Editing a nanobody against a DUF1659 domain-containing protein

The target is a DUF1659 domain-containing protein from Eubacteriales.

Target sequence: MAVVSTPNASSIKVKFDHGTDLNGDRVIKTKTYSSIKSGATNDNVMSVVIALSDLQQHTLCGTNRLDNSSLSE

Starting nanobody, numbered sequentially along the chain: QLQLQESGPGLVKPSETLSLTCTVSGGSISDPSYTWGWIRQPPGKGLEWIGHILGDEGALYEPSLENRVTISVDTSKNQFSLKLSSVTAADTAVYYCARRGIRDRSHHRGQGTLVTVSS

In silico complex, binder last:
Amino acid sequence: MAVVSTPNASSIKVKFDHGTDLNGDRVIKTKTYSSIKSGATNDNVMSVVIALSDLQQHTLCGTNRLDNSSLSE
Amino acid sequence: QLQLQESGPGLVKPSETLSLTCTVSGGSISDPSYTWGWIRQPPGKGLEWIGHILGDEGALYEPSLENRVTISVDTSKNQFSLKLSSVTAADTAVYYCARRGIRDRSHHRGQGTLVTVSS
Repeated sequence: MAVVSTPNASSIKVKFDHGTDLNGDRVIKTKTYSSIKSGATNDNVMSVVIALSDLQQHTLCGTNRLDNSSLSE
Repeated sequence: QLQLQESGPGLVKPSETLSLTCTVSGGSISDPSYTWGWIRQPPGKGLEWIGHILGDEGALYEPSLENRVTISVDTSKNQFSLKLSSVTAADTAVYYCARRGIRDRSHHRGQGTLVTVSS
């Protein structure tokens, strides 16, 4: 009986640079987008991340994709 | 020449569904070089991103709207649509459909259509 890997929905964490706080520390805020189909290409994901980032004033400084898979027999 | 035209009712009652259509001419909704989506501008506020299509793999939505919003594609009519359910006065805005280039960051949007949520 072989192990089967089934991809589940992916999520994306988008990081925005909010500058420096009163203590001199860099403020990075993360927004999470869930329910992304596993088949979505990284090119398509990044183009949409860029589109949404253009509608706010903070600099896009990172994008992480988290993929998830279920293992079964 | 690419043209994006929003259409739909300009007045929607609270609790009902806002429904808009974007008709694309001078380009193809199926072109894999582009993503297509909706943005809006509430009165006196900046632009707000609603969501964009992820190729053939559904759409990505603003998390605060995700449970009320659907973007759909009709390739036979070269159109895509926005449905936003359970609207309130906070959803009053000028709604724009938009095309964005995947690799070149090009951006095109329609003239926009005002949708007012009011009794």

Every structure and binding outcome here is a prediction model's best guess, and none has been measured.

The first mutant, I53Y/R105V, is far less likely to bind than the starting parent, by the model. In the parent, Ile53 in CDR2 only grazes target Val48, while Arg105 in CDR3 lies against target Ile50. A short valine may not reach that far, but the mutant cannot be placed reliably, so either edit could be responsible.

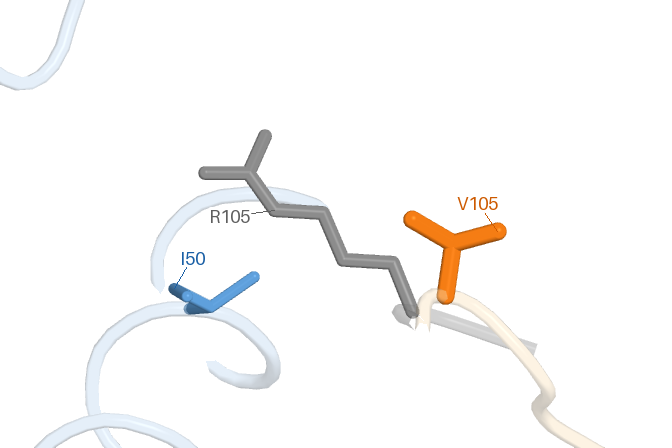
R105V beside target Ile50, with the old side chain in gray, the new one in orange and the target in blue. Only one of the repeated predictions is pictured each time, with dashes for its possible hydrogen bonds; a bond that most other predictions lack is treated as absent in the text.

Y61F/G101Y leaves the predicted chance of binding about the same, and is not kept. Binder position 61 in CDR2 brushes target Tyr33 with or without its hydroxyl. In CDR3, Gly101 skims target Ser47, and tyrosine finds no lasting partner. Elsewhere, binder Leu54 gains target Ala40, and binder Arg103 loses its salt bridge to target Asp43.

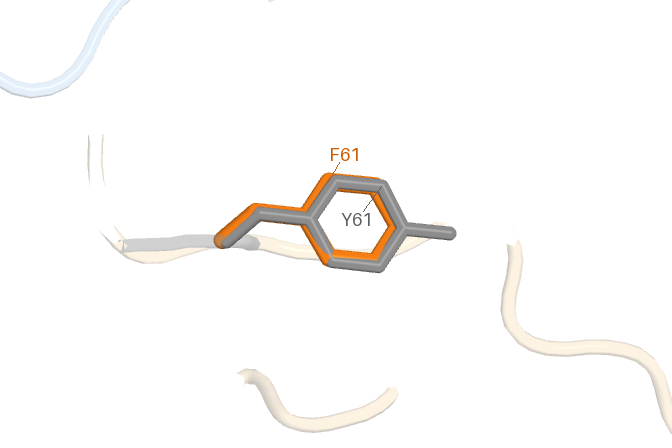
Y61F, with no target residue near enough to draw.

With G55H/R103S, the model finds binding less likely. Gly55 in CDR2 sits at the edge of target Asn44, where histidine might crowd the loop, and serine cannot replace the charge pairing of binder Arg103 with target Asp43. Both are inferences, since the mutant has no dependable placement.

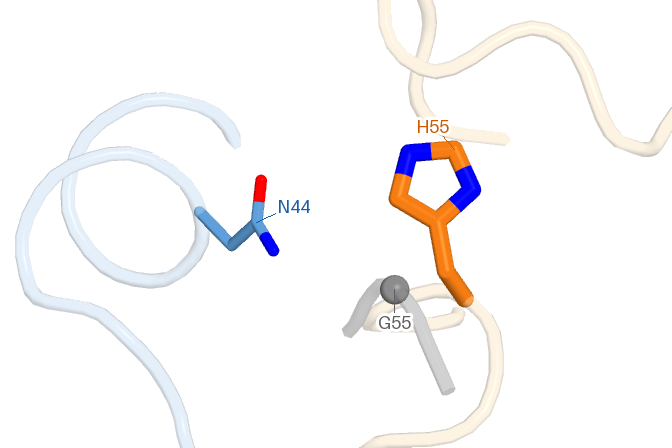
G55H next to target Asn44.

T35S/I102L/H107I is less likely to bind, by the model. In the parent, Thr35 in CDR1 meets target Val48, Ile102 in CDR3 meets target Asp43 and Ser47, and His107, also in CDR3, has no steady partner. The mutant's position on the target is uncertain, leaving the cause open.

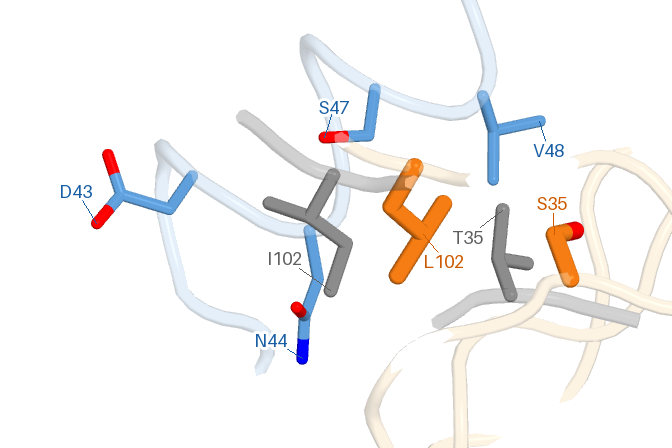
I102L and T35S with target Asp43, Asn44, Ser47 and Val48.

T35S/L60M/I102L is far more likely to bind in the model, and becomes the parent. Met60 in CDR2 keeps leucine's contacts with target Tyr33, Ile36 and Val48 and also reaches target Ile12. Binder Ser35 and Leu102 touch less than their predecessors and the Arg103 salt bridge goes, while binder Leu54 adds target Ile36 and Ala40. The previous mutant shared T35S/I102L, which points to methionine, whose long, flexible chain seems to suit this hydrophobic pocket. That mutant also carried H107I, however, so the comparison is imperfect.

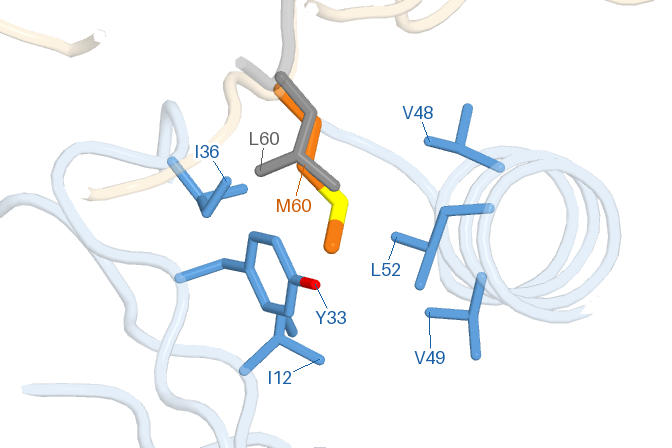
L60M among target Ile12, Tyr33, Ile36 and Val48.

For G55H/M60L/R100G, predicted binding is far less likely than for the new parent. Leu60 falls short of target Ile12, and glycine at 100 in CDR3 gives up both the contact with target Ala51 and the salt bridge to target Asp54. His55 stays marginal beside target Asn44. Binder Leu54 and Glu57 lose contacts too, and new ones from CDR3 apparently do not compensate.

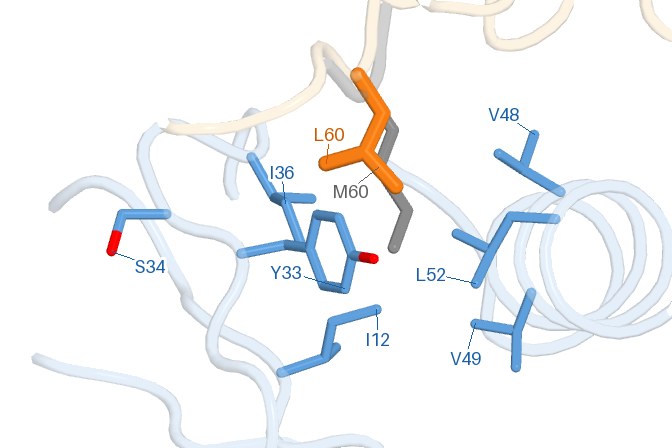
M60L with target Ile12, Tyr33, Ile36 and Val48.

L54S/L102P makes binding far less likely, by the model, and yields no trustworthy complex. The parent's Leu54 in CDR2 covers target Ile36, Ala40, Asn44, Val45 and Val48, a largely nonpolar patch that serine would probably leave bare. Proline could also distort CDR3 where Leu102 rests on target Ser47.

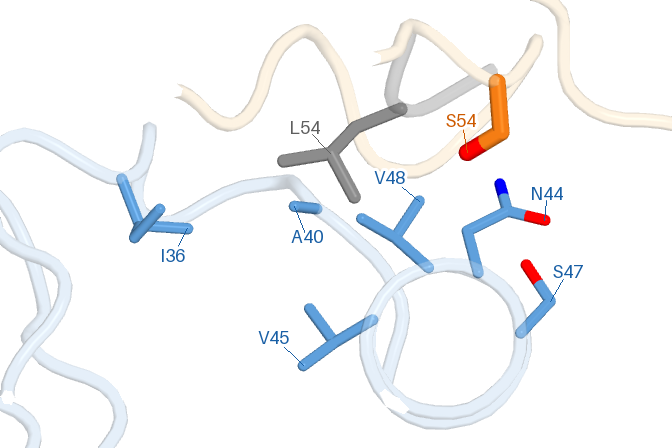
L54S laid onto the parent's pose, with target Ile36, Ala40, Asn44, Val45 and Val48.

H52Y/M60V comes out far less likely to bind in the prediction. The parent's His52 in CDR2 sits against target Val48 and Ala51, where tyrosine may be too large, and valine at 60 is probably too short to reach target Ile12. Without a reliable placement, neither idea can be checked.

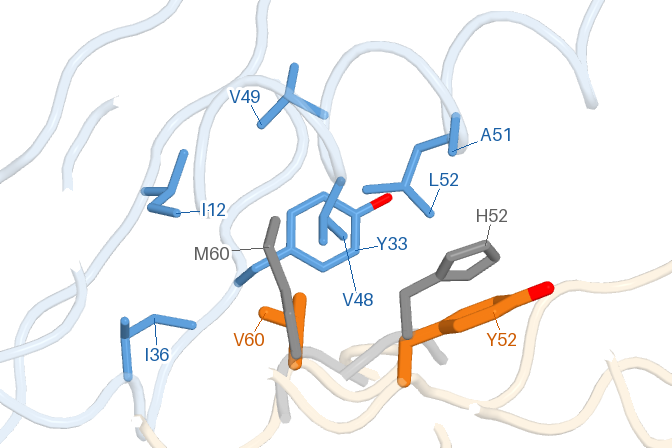
M60V and H52Y with target Ile12, Tyr33, Ile36, Val48 and Ala51.

With S35L/R100I, the model rates binding more likely, and both edits pass into the parent. Binder Leu35 settles against target Asn44, where serine only skimmed target Ser47 and Val48. Ile100 gives up the salt bridge to target Asp54 but keeps target Ala51 and adds Val48. Binder His107 also gains target Ala51, while binder His52, Leu54 and Leu102 each shed contact. Nonpolar cover of this target helix may be worth more than the charge pair, though neither edit is tested alone.

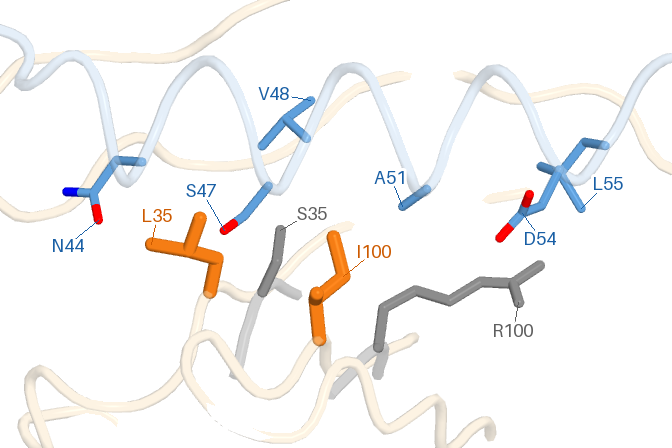
R100I and S35L with target Asn44, Ser47, Val48, Ala51 and Asp54.

A59H/M60L/H107I is far less likely to bind than this parent, by the model. Binder position 59 in CDR2 still only brushes target Ser35 and Ile36, and Ile107 keeps target Ala51. Leu60 again loses target Ile12, and binder Leu54 lifts away from target Ala40, Val45 and Val48. New hydrogen bonds from binder Glu57 to target Thr41 seem a poor exchange for that packing.

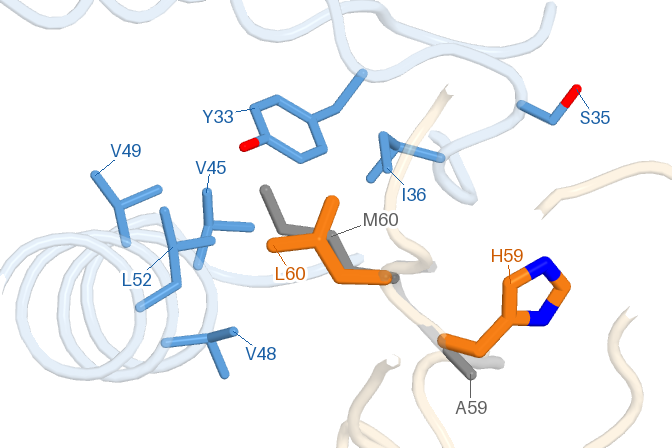
M60L and A59H with target Tyr33, Ser35, Ile36 and Val48.

G55Y/M60E leaves the nanobody far less likely to bind in the model, with no settled position on the target. Glutamate would bring a charge into the hydrophobic pocket that Met60 fills, which is usually costly. Tyrosine also adds bulk where Gly55 just reaches target Asn44.

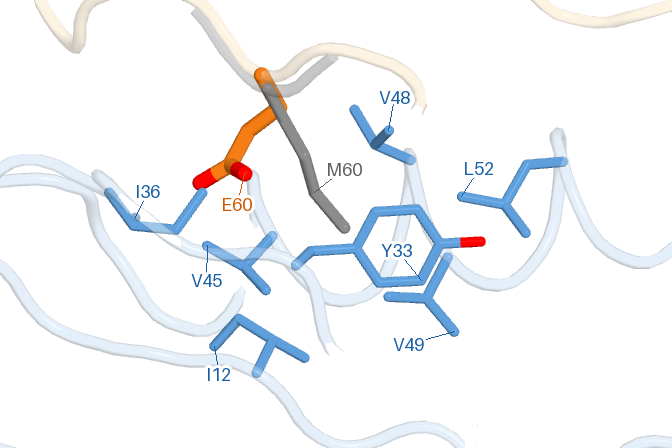
M60E laid onto the parent's pose, among target Ile12, Tyr33, Ile36 and Val48.

For L35F/E57Q/L102Q, the modelled likelihood of binding falls. Phe35 spreads from target Asn44 onto Ser47 and Val48. Gln57 in CDR2 leaves target Gly39 and hydrogen bonds to target Asn44 and the Thr41 backbone, while Gln102 swaps packing against Asn44 for a hydrogen bond. Binder Leu54 loses target Ala40, but overall the contacts do not explain the decline.

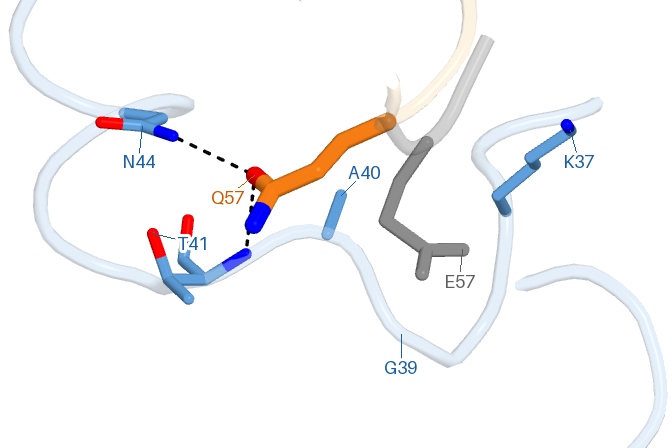
E57Q with target Gly39, Ala40, Thr41 and Asn44.

L35T/E57G/M60F is predicted to be far less likely to bind. Phe60 retains methionine's partners, including target Ile12, and adds target Val45 and Val49. Meanwhile Gly57 loses target Gly39 and Ala40, and Thr35 trades target Asn44 for Val48. Binder Leu47 comes off target Leu55, and binder Ile100 off target Val48. The rigid ring may shift the whole nanobody, or the smaller residues may be the problem.

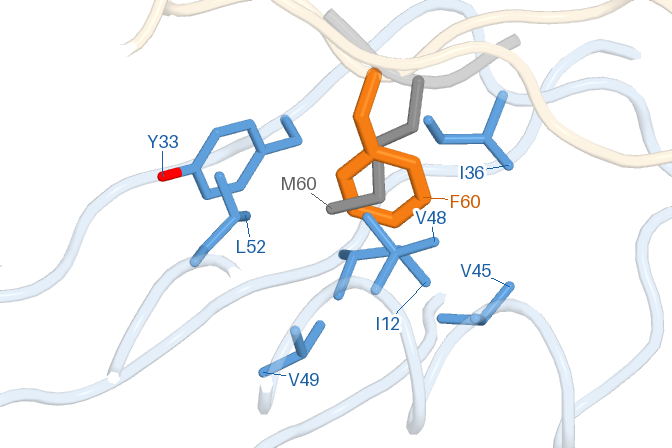
M60F among target Ile12, Tyr33, Ile36, Val45, Val48 and Val49.

With E57G/M60L/I100V, binding is far less likely, by the model. Each edit shortens a side chain and costs contact: Gly57 loses target Gly39 and Ala40, Leu60 loses target Ile12, and Val100 loses target Val48. Hydrogen bonds appear from CDR2 to target Asn44 and Ala40, apparently without making up the difference.

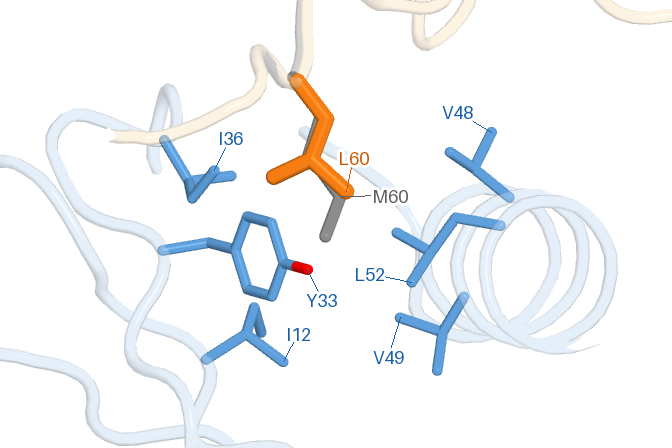
M60L beside target Ile12, Tyr33, Ile36 and Val48.

L35S/Y61M has a far lower predicted chance of binding. Serine gives up leucine's contact with target Asn44, while Met61 stays at the fringe of target Tyr33. CDR2 gains hydrogen bonds to target Lys37 and Asn44 but loses packing at target Gly39, Ala40 and Val48. An earlier parent tolerated serine at 35, so losing the ring of Tyr61, which may support the loop, could also matter.

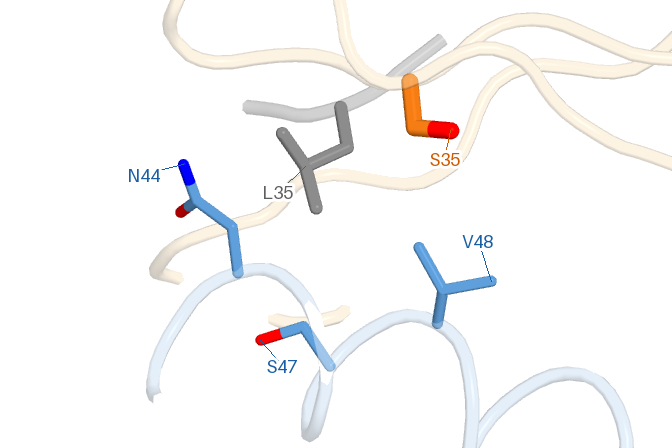
L35S with target Asn44, Ser47 and Val48.

E57T/L102F is less likely to bind, according to the model. Thr57 preserves the contacts with target Gly39 and Ala40, whereas Phe102 only grazes target Asp43, Asn44 and Ser47, where leucine sat against Asn44. The ring may fit the helix poorly, although the lost charge at 57 could contribute.

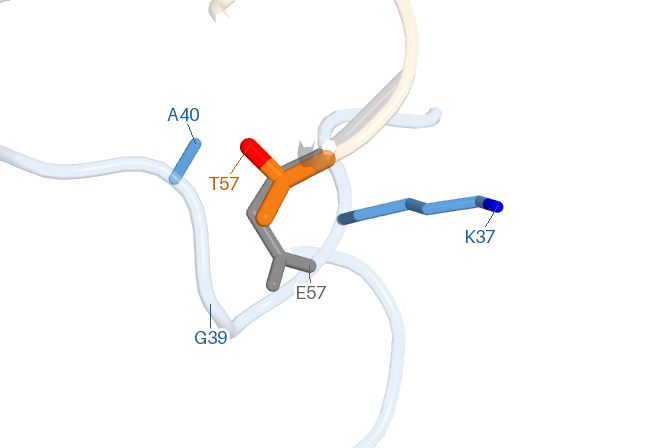
E57T with target Lys37, Gly39 and Ala40.

L35Q/H52W makes modelled binding far less likely. Gln35 stays against target Asn44 and adds a hydrogen bond to its backbone, Trp52 keeps target Val48, and binder Leu54 regains target Ile36. These contacts do not account for so large a drop.

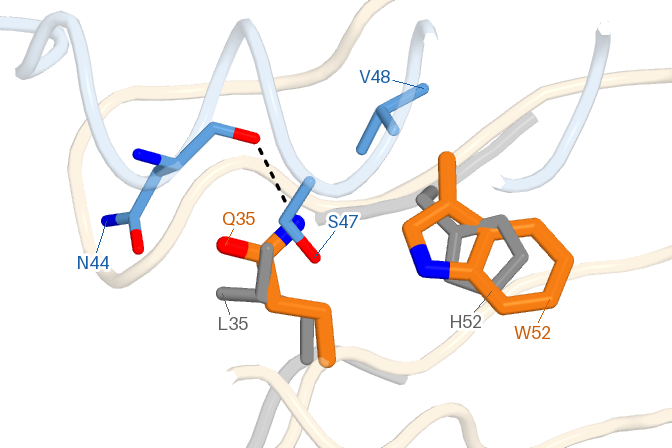
L35Q and H52W with target Asn44, Ser47 and Val48.

H52D/L54S/Y61F is far less likely to bind, by the model, and cannot be placed with confidence. The parent's His52 and Leu54 both cover target Val48, so a carboxylate and a small hydroxyl would face nonpolar surface. Y61F, near target Tyr33, was part of a neutral mutant earlier and is the weaker suspect.

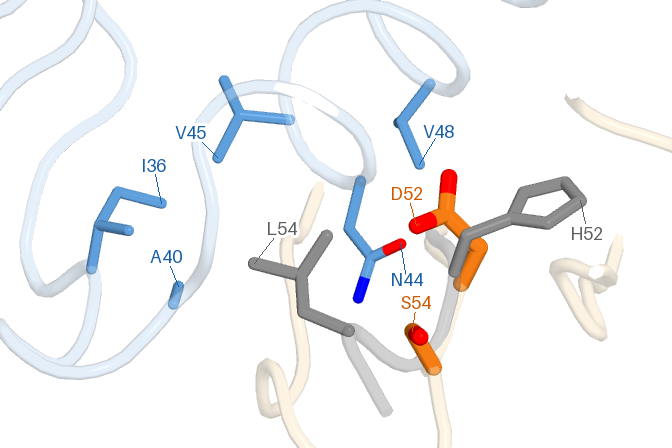
L54S and H52D laid onto the parent's pose, with target Ala40, Asn44, Val45 and Val48.

The best design is the parent formed by adding S35L/R100I to T35S/L60M/I102L, a net change of T35L/L60M/R100I/I102L. By the model, it is far more likely to bind than the starting nanobody, and its interface is confidently predicted.

Final sequence: QLQLQESGPGLVKPSETLSLTCTVSGGSISDPSYLWGWIRQPPGKGLEWIGHILGDEGAMYEPSLENRVTISVDTSKNQFSLKLSSVTAADTAVYYCARIGLRDRSHHRGQGTLVTVSS

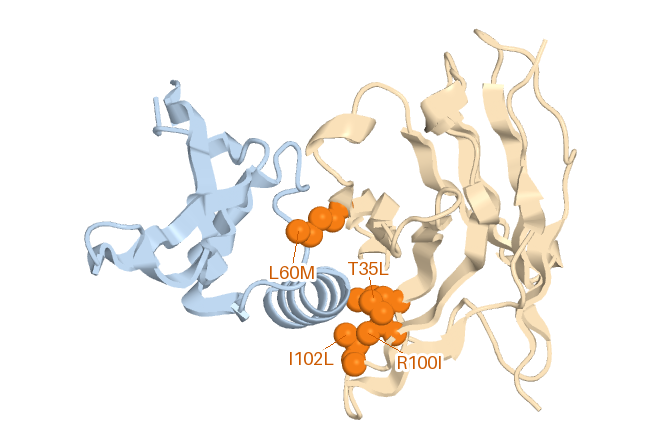
The final complex, with the target in pale blue, the binder in pale orange and the side chains that differ from the start as orange spheres.

The predictions favor nonpolar cover of the target helix around Val48 and of the pocket it forms with target Ile12, Tyr33 and Ile36. On the binder, that means methionine at 60 reaching into the pocket, leucine at 54 over target Ala40, Val45 and Val48, isoleucine at 100 on target Val48 and Ala51, and leucines at 35 and 102 beside target Asn44. Binder His52 and Glu57 are best left as they are. The framework, never edited, supplies the rest: Trp49, Leu47 and Pro63 add packing, Glu62 pairs with target Lys31, and Glu66 hydrogen bonds to target Ser35.

The model disfavors mutants with shorter, charged or aromatic residues at binder position 60, serine at 54, larger rings or an acid at 52, or glycine at 57 or 100. It also tends to disfavor those that gain hydrogen bonds while losing packing. Because every mutant carries several edits, each of these single-position preferences is an inference.